The surface that this nanobody covers on ketosteroid isomerase from Bradyrhizobium is a helical face with exposed aromatic and aliphatic side chains, next to a pair of strands joined by a short, charged loop.

Target sequence: MAPLPLANTEIVQFFRAWLDTFSGYVREVDYASARPLFHPDVLAFGTHNDVIPGLDQWVSSQWNNVWPKTTDFRFVFDQVTILASPDGTMATVVAPWTSTGYHPDGSSFPRPGRATMVFSKNRDGWLCVHSHMSLNRGVPQASHANRPVKAW

Starting nanobody: EVQLLESGGGEVQPGGSLRLSCAASGFTLSDYQMSWYRQAPGKQREWVSTILNSGTTLYAESVKGRFTISRDNAKNTLYLQMSSLRAEDTAVYYCATDGPSSSSTSGGGSNEYWGQGTLVTVKP

The predicted pose of the binder on its target:
Amino acid sequence: MAPLPLANTEIVQFFRAWLDTFSGYVREVDYASARPLFHPDVLAFGTHNDVIPGLDQWVSSQWNNVWPKTTDFRFVFDQVTILASPDGTMATVVAPWTSTGYHPDGSSFPRPGRATMVFSKNRDGWLCVHSHMSLNRGVPQASHANRPVKAW
Amino acid sequence: EVQLLESGGGEVQPGGSLRLSCAASGFTLSDYQMSWYRQAPGKQREWVSTILNSGTTLYAESVKGRFTISRDNAKNTLYLQMSSLRAEDTAVYYCATDGPSSSSTSGGGSNEYWGQGTLVTVKP
Repeated sequence: MAPLPLANTEIVQFFRAWLDTFSGYVREVDYASARPLFHPDVLAFGTHNDVIPGLDQWVSSQWNNVWPKTTDFRFVFDQVTILASPDGTMATVVAPWTSTGYHPDGSSFPRPGRATMVFSKNRDGWLCVHSHMSLNRGVPQASHANRPVKAW
Repeated sequence: EVQLLESGGGEVQPGGSLRLSCAASGFTLSDYQMSWYRQAPGKQREWVSTILNSGTTLYAESVKGRFTISRDNAKNTLYLQMSSLRAEDTAVYYCATDGPSSSSTSGGGSNEYWGQGTLVTVKP
């Protein structure tokens, strides 16, 4: 049985930095800074919708329904796995994450989930081309914080 | 064709600073992801930093806060500003990119175009 196609050390370090940078933009509600990390035609599954085609629609229909309404988004780096294609032009990040959700009365709850993110490397470098985010079982979908968007 | 030429290496004391340059020719540097790598004698090459064509910068944990990647589009040149240098930073530093490559076999952690490298020595 061939082993899993684990990414080499250089790719692992690159994507750990990518995840850390992205999570910072989520915590700051900074869509403008996060946008260049994604292909403009990225395909997304969120916790809310079927397939969302394209970055603009994903920002308006999912990021804006999640990022300002939650806090403390962070990847669980001890549990991150990065797979790469043999030619190194595609990579898959398997990453659990945590965040904090809020009930309408302002009380908080843990809001953990999982991400599968697929990246393609071409003349533009590495861009995320697919993101699938899901909440852990039993986590409430709705969250009621109301943080301002830093930049669109 | 495509060429990358590093310069700016040398000897420094611990805590010192250097700025490395990578002059690019044969393509417009700002259209592509550009990276720095380093290789110490007897060790595997390691990724140091990347600037995306968008201008977003990423850093290996070992250099975050001490190194700054940047570019000057008018000079078609990539830079690595290194500060707070440590003995562990001693290595040959390379700039690299896939650039305008059409090869599908150049992907992954491997880049199509590499410079010849510039040596940085941090004295113990």

Every structure here is computed, and every gain or loss in binding is a prediction, not a measurement. Residues are numbered sequentially along each chain, without an antibody numbering scheme. Each round makes substitutions in the template, the best binder so far, and is judged against it.

In the starting model, binder W47, T50 and L58 gather around target F14, with L58 also reaching target A17, W18 and T21. Salt bridges join binder R45, K64 and D98 to target E10, D20 and K121, respectively.

Round 1 makes E112→F in CDR3. Predicted affinity for the target after the substitution: reduced. The glutamate has no lasting contact with the target, yet with phenylalanine the binder cannot be placed reliably. No lost contact accounts for this, and the template stays as it is.

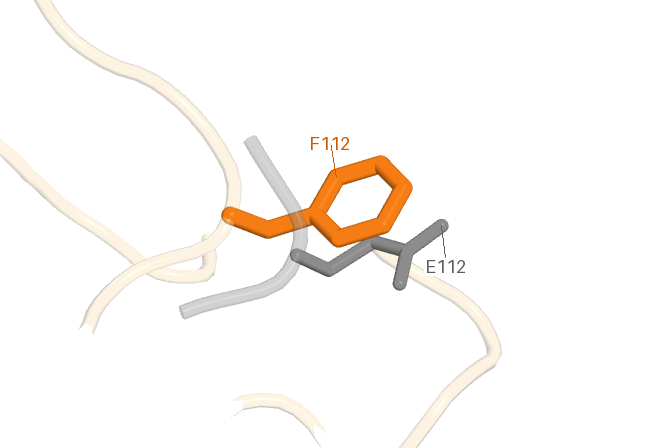
E112→F, with the old side chain gray and the new one orange; target residues, blue in the close-ups, are too distant to appear here. Each close-up shows one of several predicted models, with close polar atoms joined by dashes; the discussion ignores those that don't recur across predictions.

Round 2: adding T50→M to the binder is expected to make binding weaker. This CDR2 threonine rests against target F14, and the methionine variant has no dependable binding pose. Methionine often suits an aromatic neighbor, but this space may only have room for a short side chain. T50 stays.

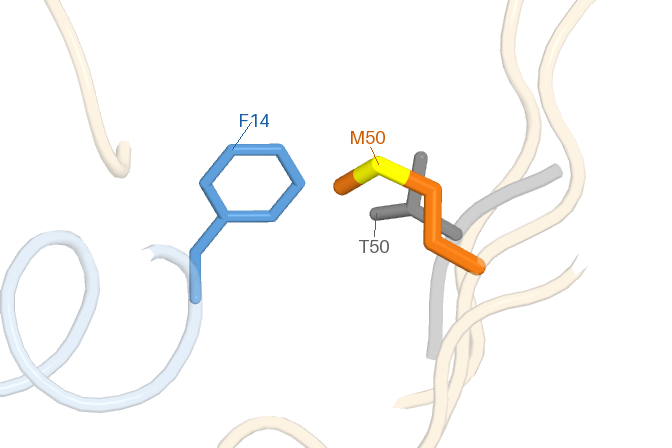
T50→M beside target F14.

Round 3 pairs L58→M in CDR2 with G107→E in CDR3. Versus the template, this variant is predicted to be the weaker binder. L58 lies across target F14, A17, W18 and T21, while G107 only grazes target D87 and G88. The variant's placement is uncertain. Methionine may fit the patch less well than branched leucine, or glutamate may be repelled by target D87; the round cannot separate the two. Neither is kept.

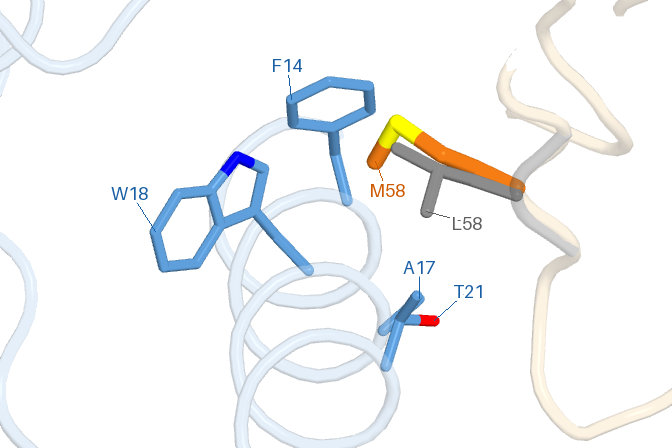
L58→M, overlaid on the template's pose, with target F14, A17, W18 and T21.

Round 4, G55→R in CDR2. Computed effect: unfavorable for binding. The glycine holds no steady contact, and the arginine variant settles into no clear pose. The loop may need glycine's backbone freedom, though the contacts offer no explanation. G55 stays.

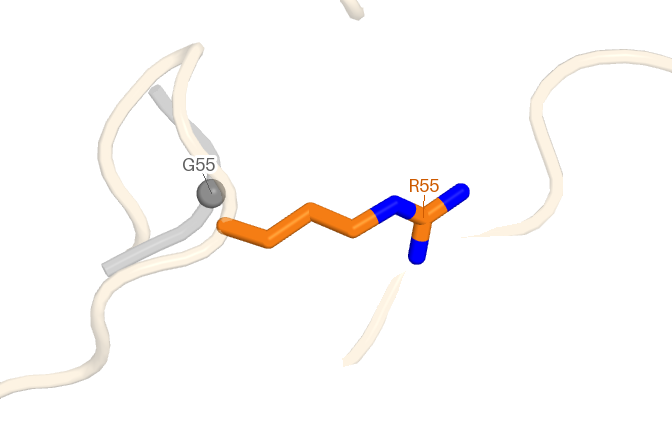
G55→R, with no target residue near enough to draw.

Round 5: the variant with S106→P and N111→D, both in CDR3, is predicted to bind more strongly. N111 only brushes target K121, whereas D111 forms a salt bridge with it, adding a complementary charge at almost the same size. Position 106 has no stable target contact as either serine or proline. The bridge is the likelier cause, but proline could also help by stiffening the loop. Both substitutions enter the template.

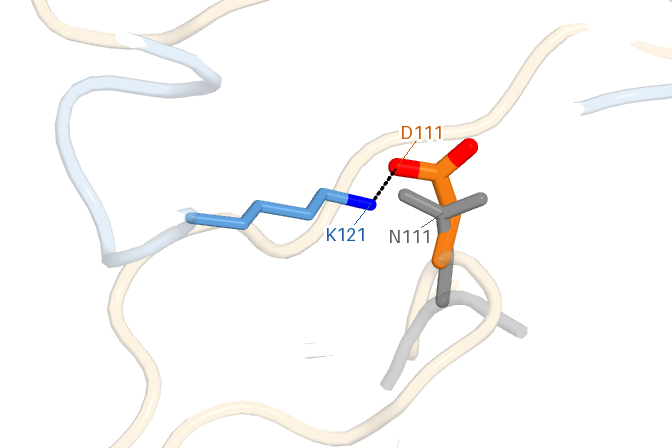
N111→D beside target K121.

Round 6: with N53→R in CDR2, the modelled complex seems much more tightly bound. The asparagine scarcely reaches target D124, in the loop between the strands. Arginine is longer and positively charged, and makes a salt bridge to it. As the only substitution, it earns the credit for the large gain, presumably through that charge pair. R53 is carried forward.

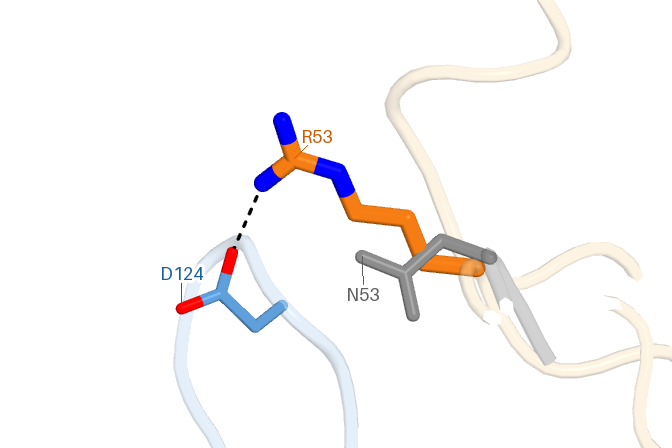
N53→R beside target D124.

Round 7 combines Y32→Q in CDR1 with L52→R in CDR2. Predicted affinity after the pair: sharply reduced. In the template, Y32 lightly touches target R123, and L52 does the same with target F14 and L37. The variant yields no trustworthy pose. Burying arginine's charge among nonpolar side chains is a plausible cost, although losing the tyrosine may matter too. Both are dropped.

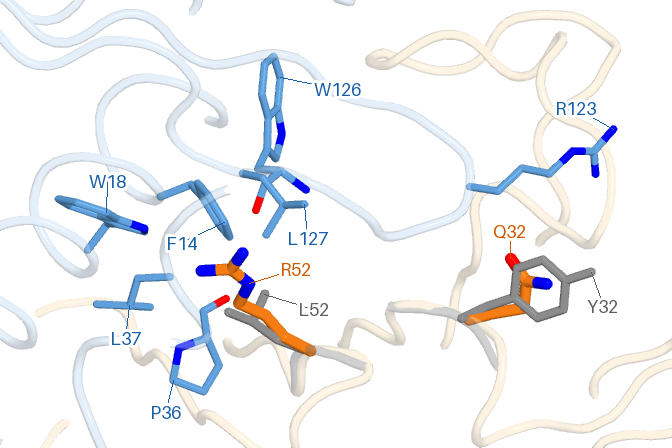
L52→R and Y32→Q, overlaid on the template's pose, with target residues including F14, L37 and R123.

Round 8: adding G99→Q to CDR3 is expected to weaken binding. The glycine has a glancing contact with target R123, and the glutamine finds no steady partner. The binder shifts on the target, and its R53 gains packing against target D124, evidently without making up the loss. A side chain at position 99 may disturb how CDR3 sits. The template keeps G99.

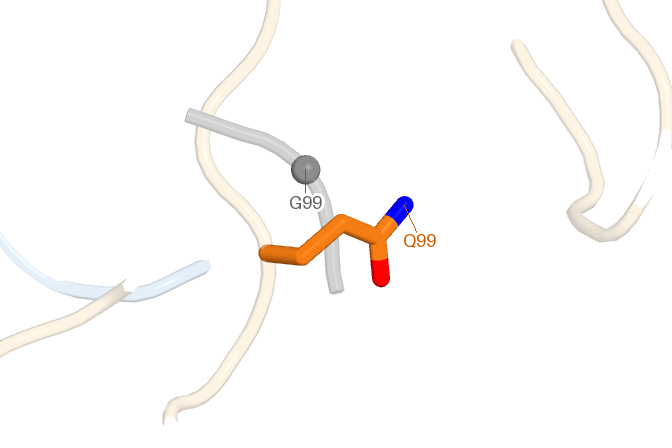
G99→Q, with no target residue within drawing range.

Round 9 makes T50→F and T57→Y in CDR2. Versus the template, this is predicted to be by far the weaker binder. T50 sits against target F14 and T57 skims target T21; with two aromatic rings in their place, the model cannot seat the binder with confidence. Crowding at position 50 would agree with the methionine result in round 2, but the tyrosine's share is unknown. Both threonines stay.

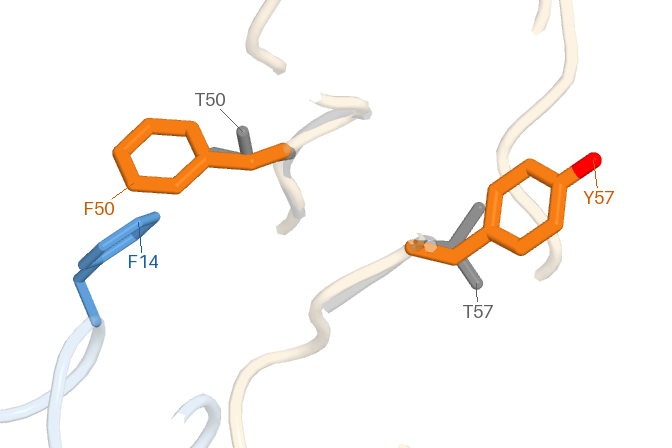
T50→F and T57→Y, overlaid on the template's pose, with target F14.

Round 10, S54→D in CDR2 with D98→E in CDR3. Computed effect: strongly unfavorable for binding. S54 lies against target P36 and D98 pairs with target K121, while the variant has no well-defined pose. Aspartate would put a charge against a proline ring that cannot compensate for it, and glutamate keeps the charge at position 98 but extends its reach. Either could be responsible, and neither is retained.

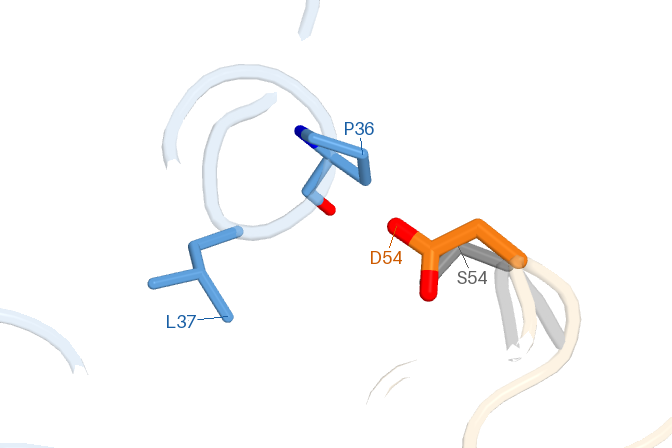
S54→D, overlaid on the template's pose, with target P36 and L37.

Round 11: the L58→N variant is predicted to bind far less strongly. Leucine covers the largely hydrophobic patch of target F14, A17, W18 and T21, and with asparagine no reliable complex emerges. The two side chains are similar in size, so the likely problem is polarity: an amide gives up hydrogen bonds to water and gets little back from this surface. L58 stays.

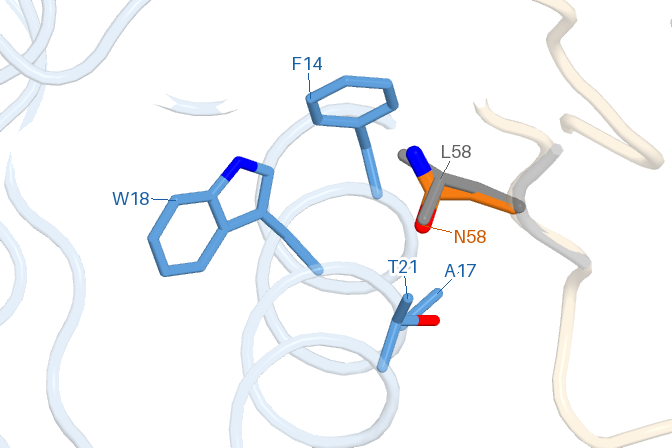
L58→N, overlaid on the template's pose, with target F14, A17, W18 and T21.

Round 12: with S102→G in CDR3, the predicted complex seems more tightly bound. The serine has no regular partner on the target, and the glycine just reaches target R123. Further along the loop, binder G109 gains a backbone-to-backbone hydrogen bond with target D87. The benefit may therefore be indirect, with glycine letting the loop lie more comfortably. G102 joins the template.

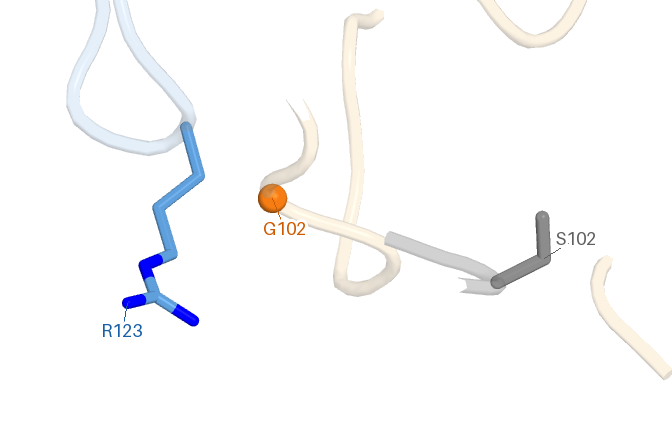
S102→G near target R123, with the earlier binder overlaid on the variant's pose.

Round 13 makes L29→I in CDR1 and T56→V in CDR2. Expected affinity after these substitutions: reduced. Position 29 has no persistent target contact in either form. T56 faintly touches target T21, Y25, S33 and L37, and valine trades target T21 for P36 while remaining just as peripheral. These small differences do not explain the loss. The template is unchanged.

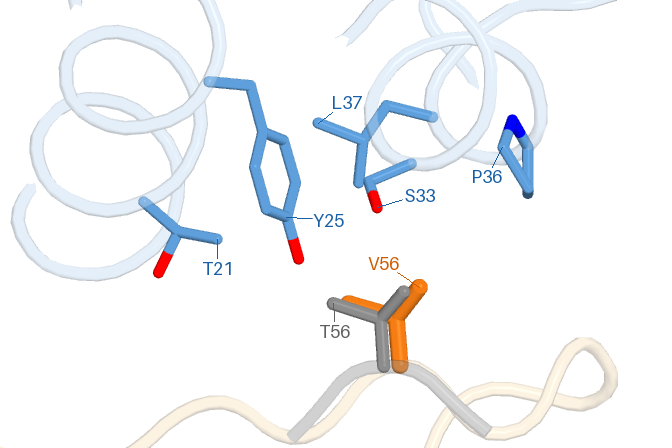
T56→V with target T21, Y25, S33, P36 and L37.

Round 14: adding L52→Y and T56→V to CDR2 is expected to leave binding about the same. Where L52 only grazes target L37, tyrosine packs against target L37 and L127 and hydrogen-bonds to the backbone of target W126. V56 rests on target P36 in place of threonine's faint contacts, and binder W47 gains a backbone hydrogen bond to target Q13. The extra contacts bring no clear net gain. Valine, also present in round 13, may offset a benefit from tyrosine, but neither is tested alone. The pair is not adopted.

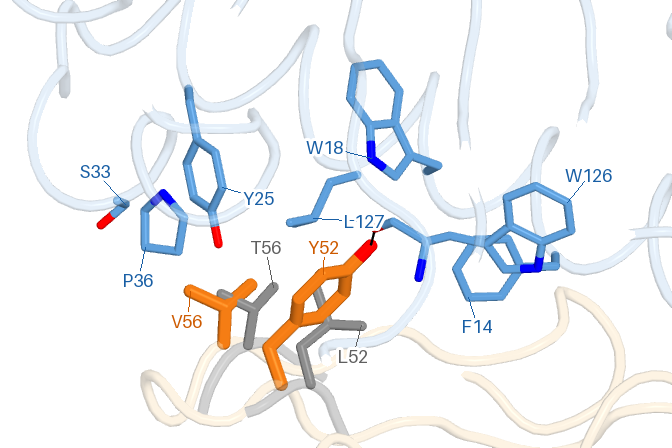
L52→Y and T56→V with target residues including P36, W126 and L127.

Round 15 pairs L52→Y with D98→N in CDR3. Versus the template, this variant is predicted to be the stronger binder. Tyrosine again replaces leucine's marginal contact with packing on target L37 and L127 and a hydrogen bond to the target W126 backbone. Position 98 gives up its salt bridge to target K121, and the asparagine instead lies against target N122 and hydrogen-bonds to its backbone.

Elsewhere, binder Q33 gains a hydrogen bond to the backbone of target D124, and binder E46 and W47 add contacts with target Q13, while binder G109 loses its bond to target D87. Since binder D111 also pairs with target K121, a second acid there may be dispensable. Credit belongs to the two substitutions together, and both enter the template.

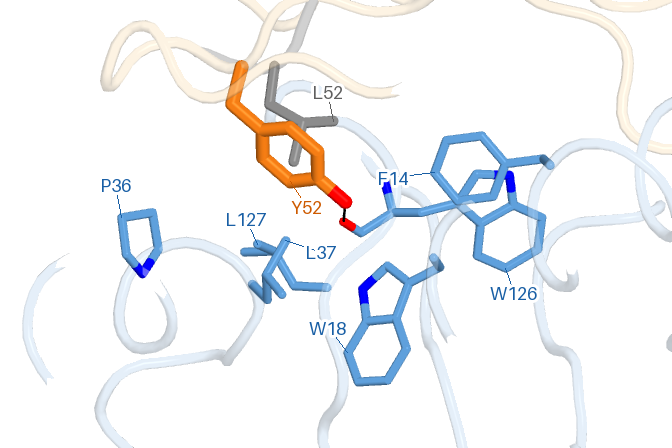
L52→Y with target F14, W18, P36, L37, W126 and L127.

Round 16, L58→A in CDR2 with G102→W in CDR3. Computed effect: strongly unfavorable for binding. L58 spans target F14, A17, W18 and T21, while G102 has no steady contact in this template. The variant cannot be positioned with any certainty. Alanine is probably too small to cover the patch, in keeping with the other losses when L58 is replaced, though tryptophan could also hinder the CDR3 loop. Neither is kept.

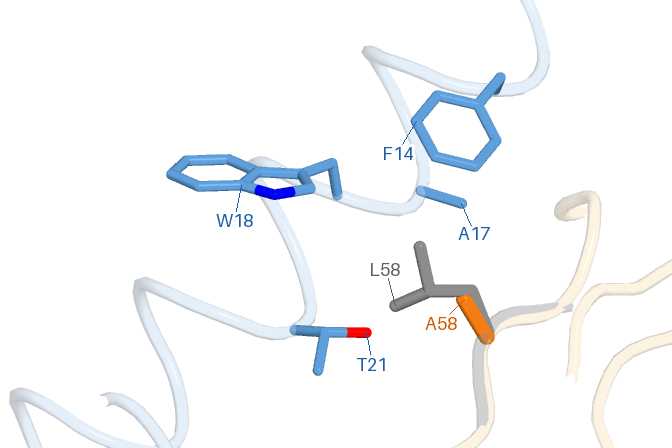
L58→A, overlaid on the template's pose, with target F14, A17, W18 and T21.

The best design overall is the template from round 15, carrying L52→Y, N53→R, D98→N, S102→G, S106→P and N111→D. It is predicted to bind far better than the starting nanobody, and its interface is modelled with confidence.

Final sequence: EVQLLESGGGEVQPGGSLRLSCAASGFTLSDYQMSWYRQAPGKQREWVSTIYRSGTTLYAESVKGRFTISRDNAKNTLYLQMSSLRAEDTAVYYCATNGPSGSSTPGGGSDEYWGQGTLVTVKP

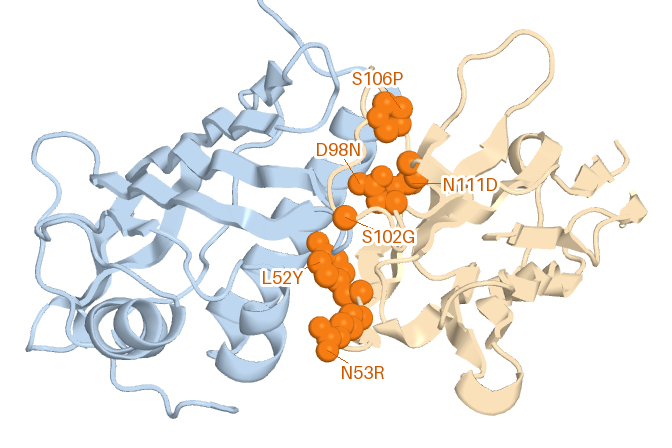
The whole final complex, with the target pale blue, the binder pale orange, and side chains that differ from the start as orange spheres.

The predictions favor a binder that keeps a close fit over the helical patch around target F14: tryptophan at binder position 47, a compact threonine at 50 and leucine at 58. Beside this core, tyrosine at 52 offers a ring for target L37 and L127 and a hydroxyl for the target W126 backbone. It is favored in company with a neutral amide at 98, which engages target N122.

Around the edge, the predictions favor complementary charge. Arginine at binder position 53, facing target D124, gives the largest predicted gain, although its salt bridge is not among the main contacts in the final model. Aspartate at 111 pairs with target K121, and binder R45 and K64, never varied, pair with target E10 and D20. Binder Q33, also untested, hydrogen-bonds to the target backbone. Glycine is preferred over the alternatives tried at binder positions 55, 99 and 102.

The predictions argue against larger side chains at binder position 50, a polar residue at 58 and phenylalanine at 112. Less certainly, because the evidence comes from paired substitutions, they also argue against shrinking position 58 or placing a charge at 52 or 54, which face nonpolar parts of the target.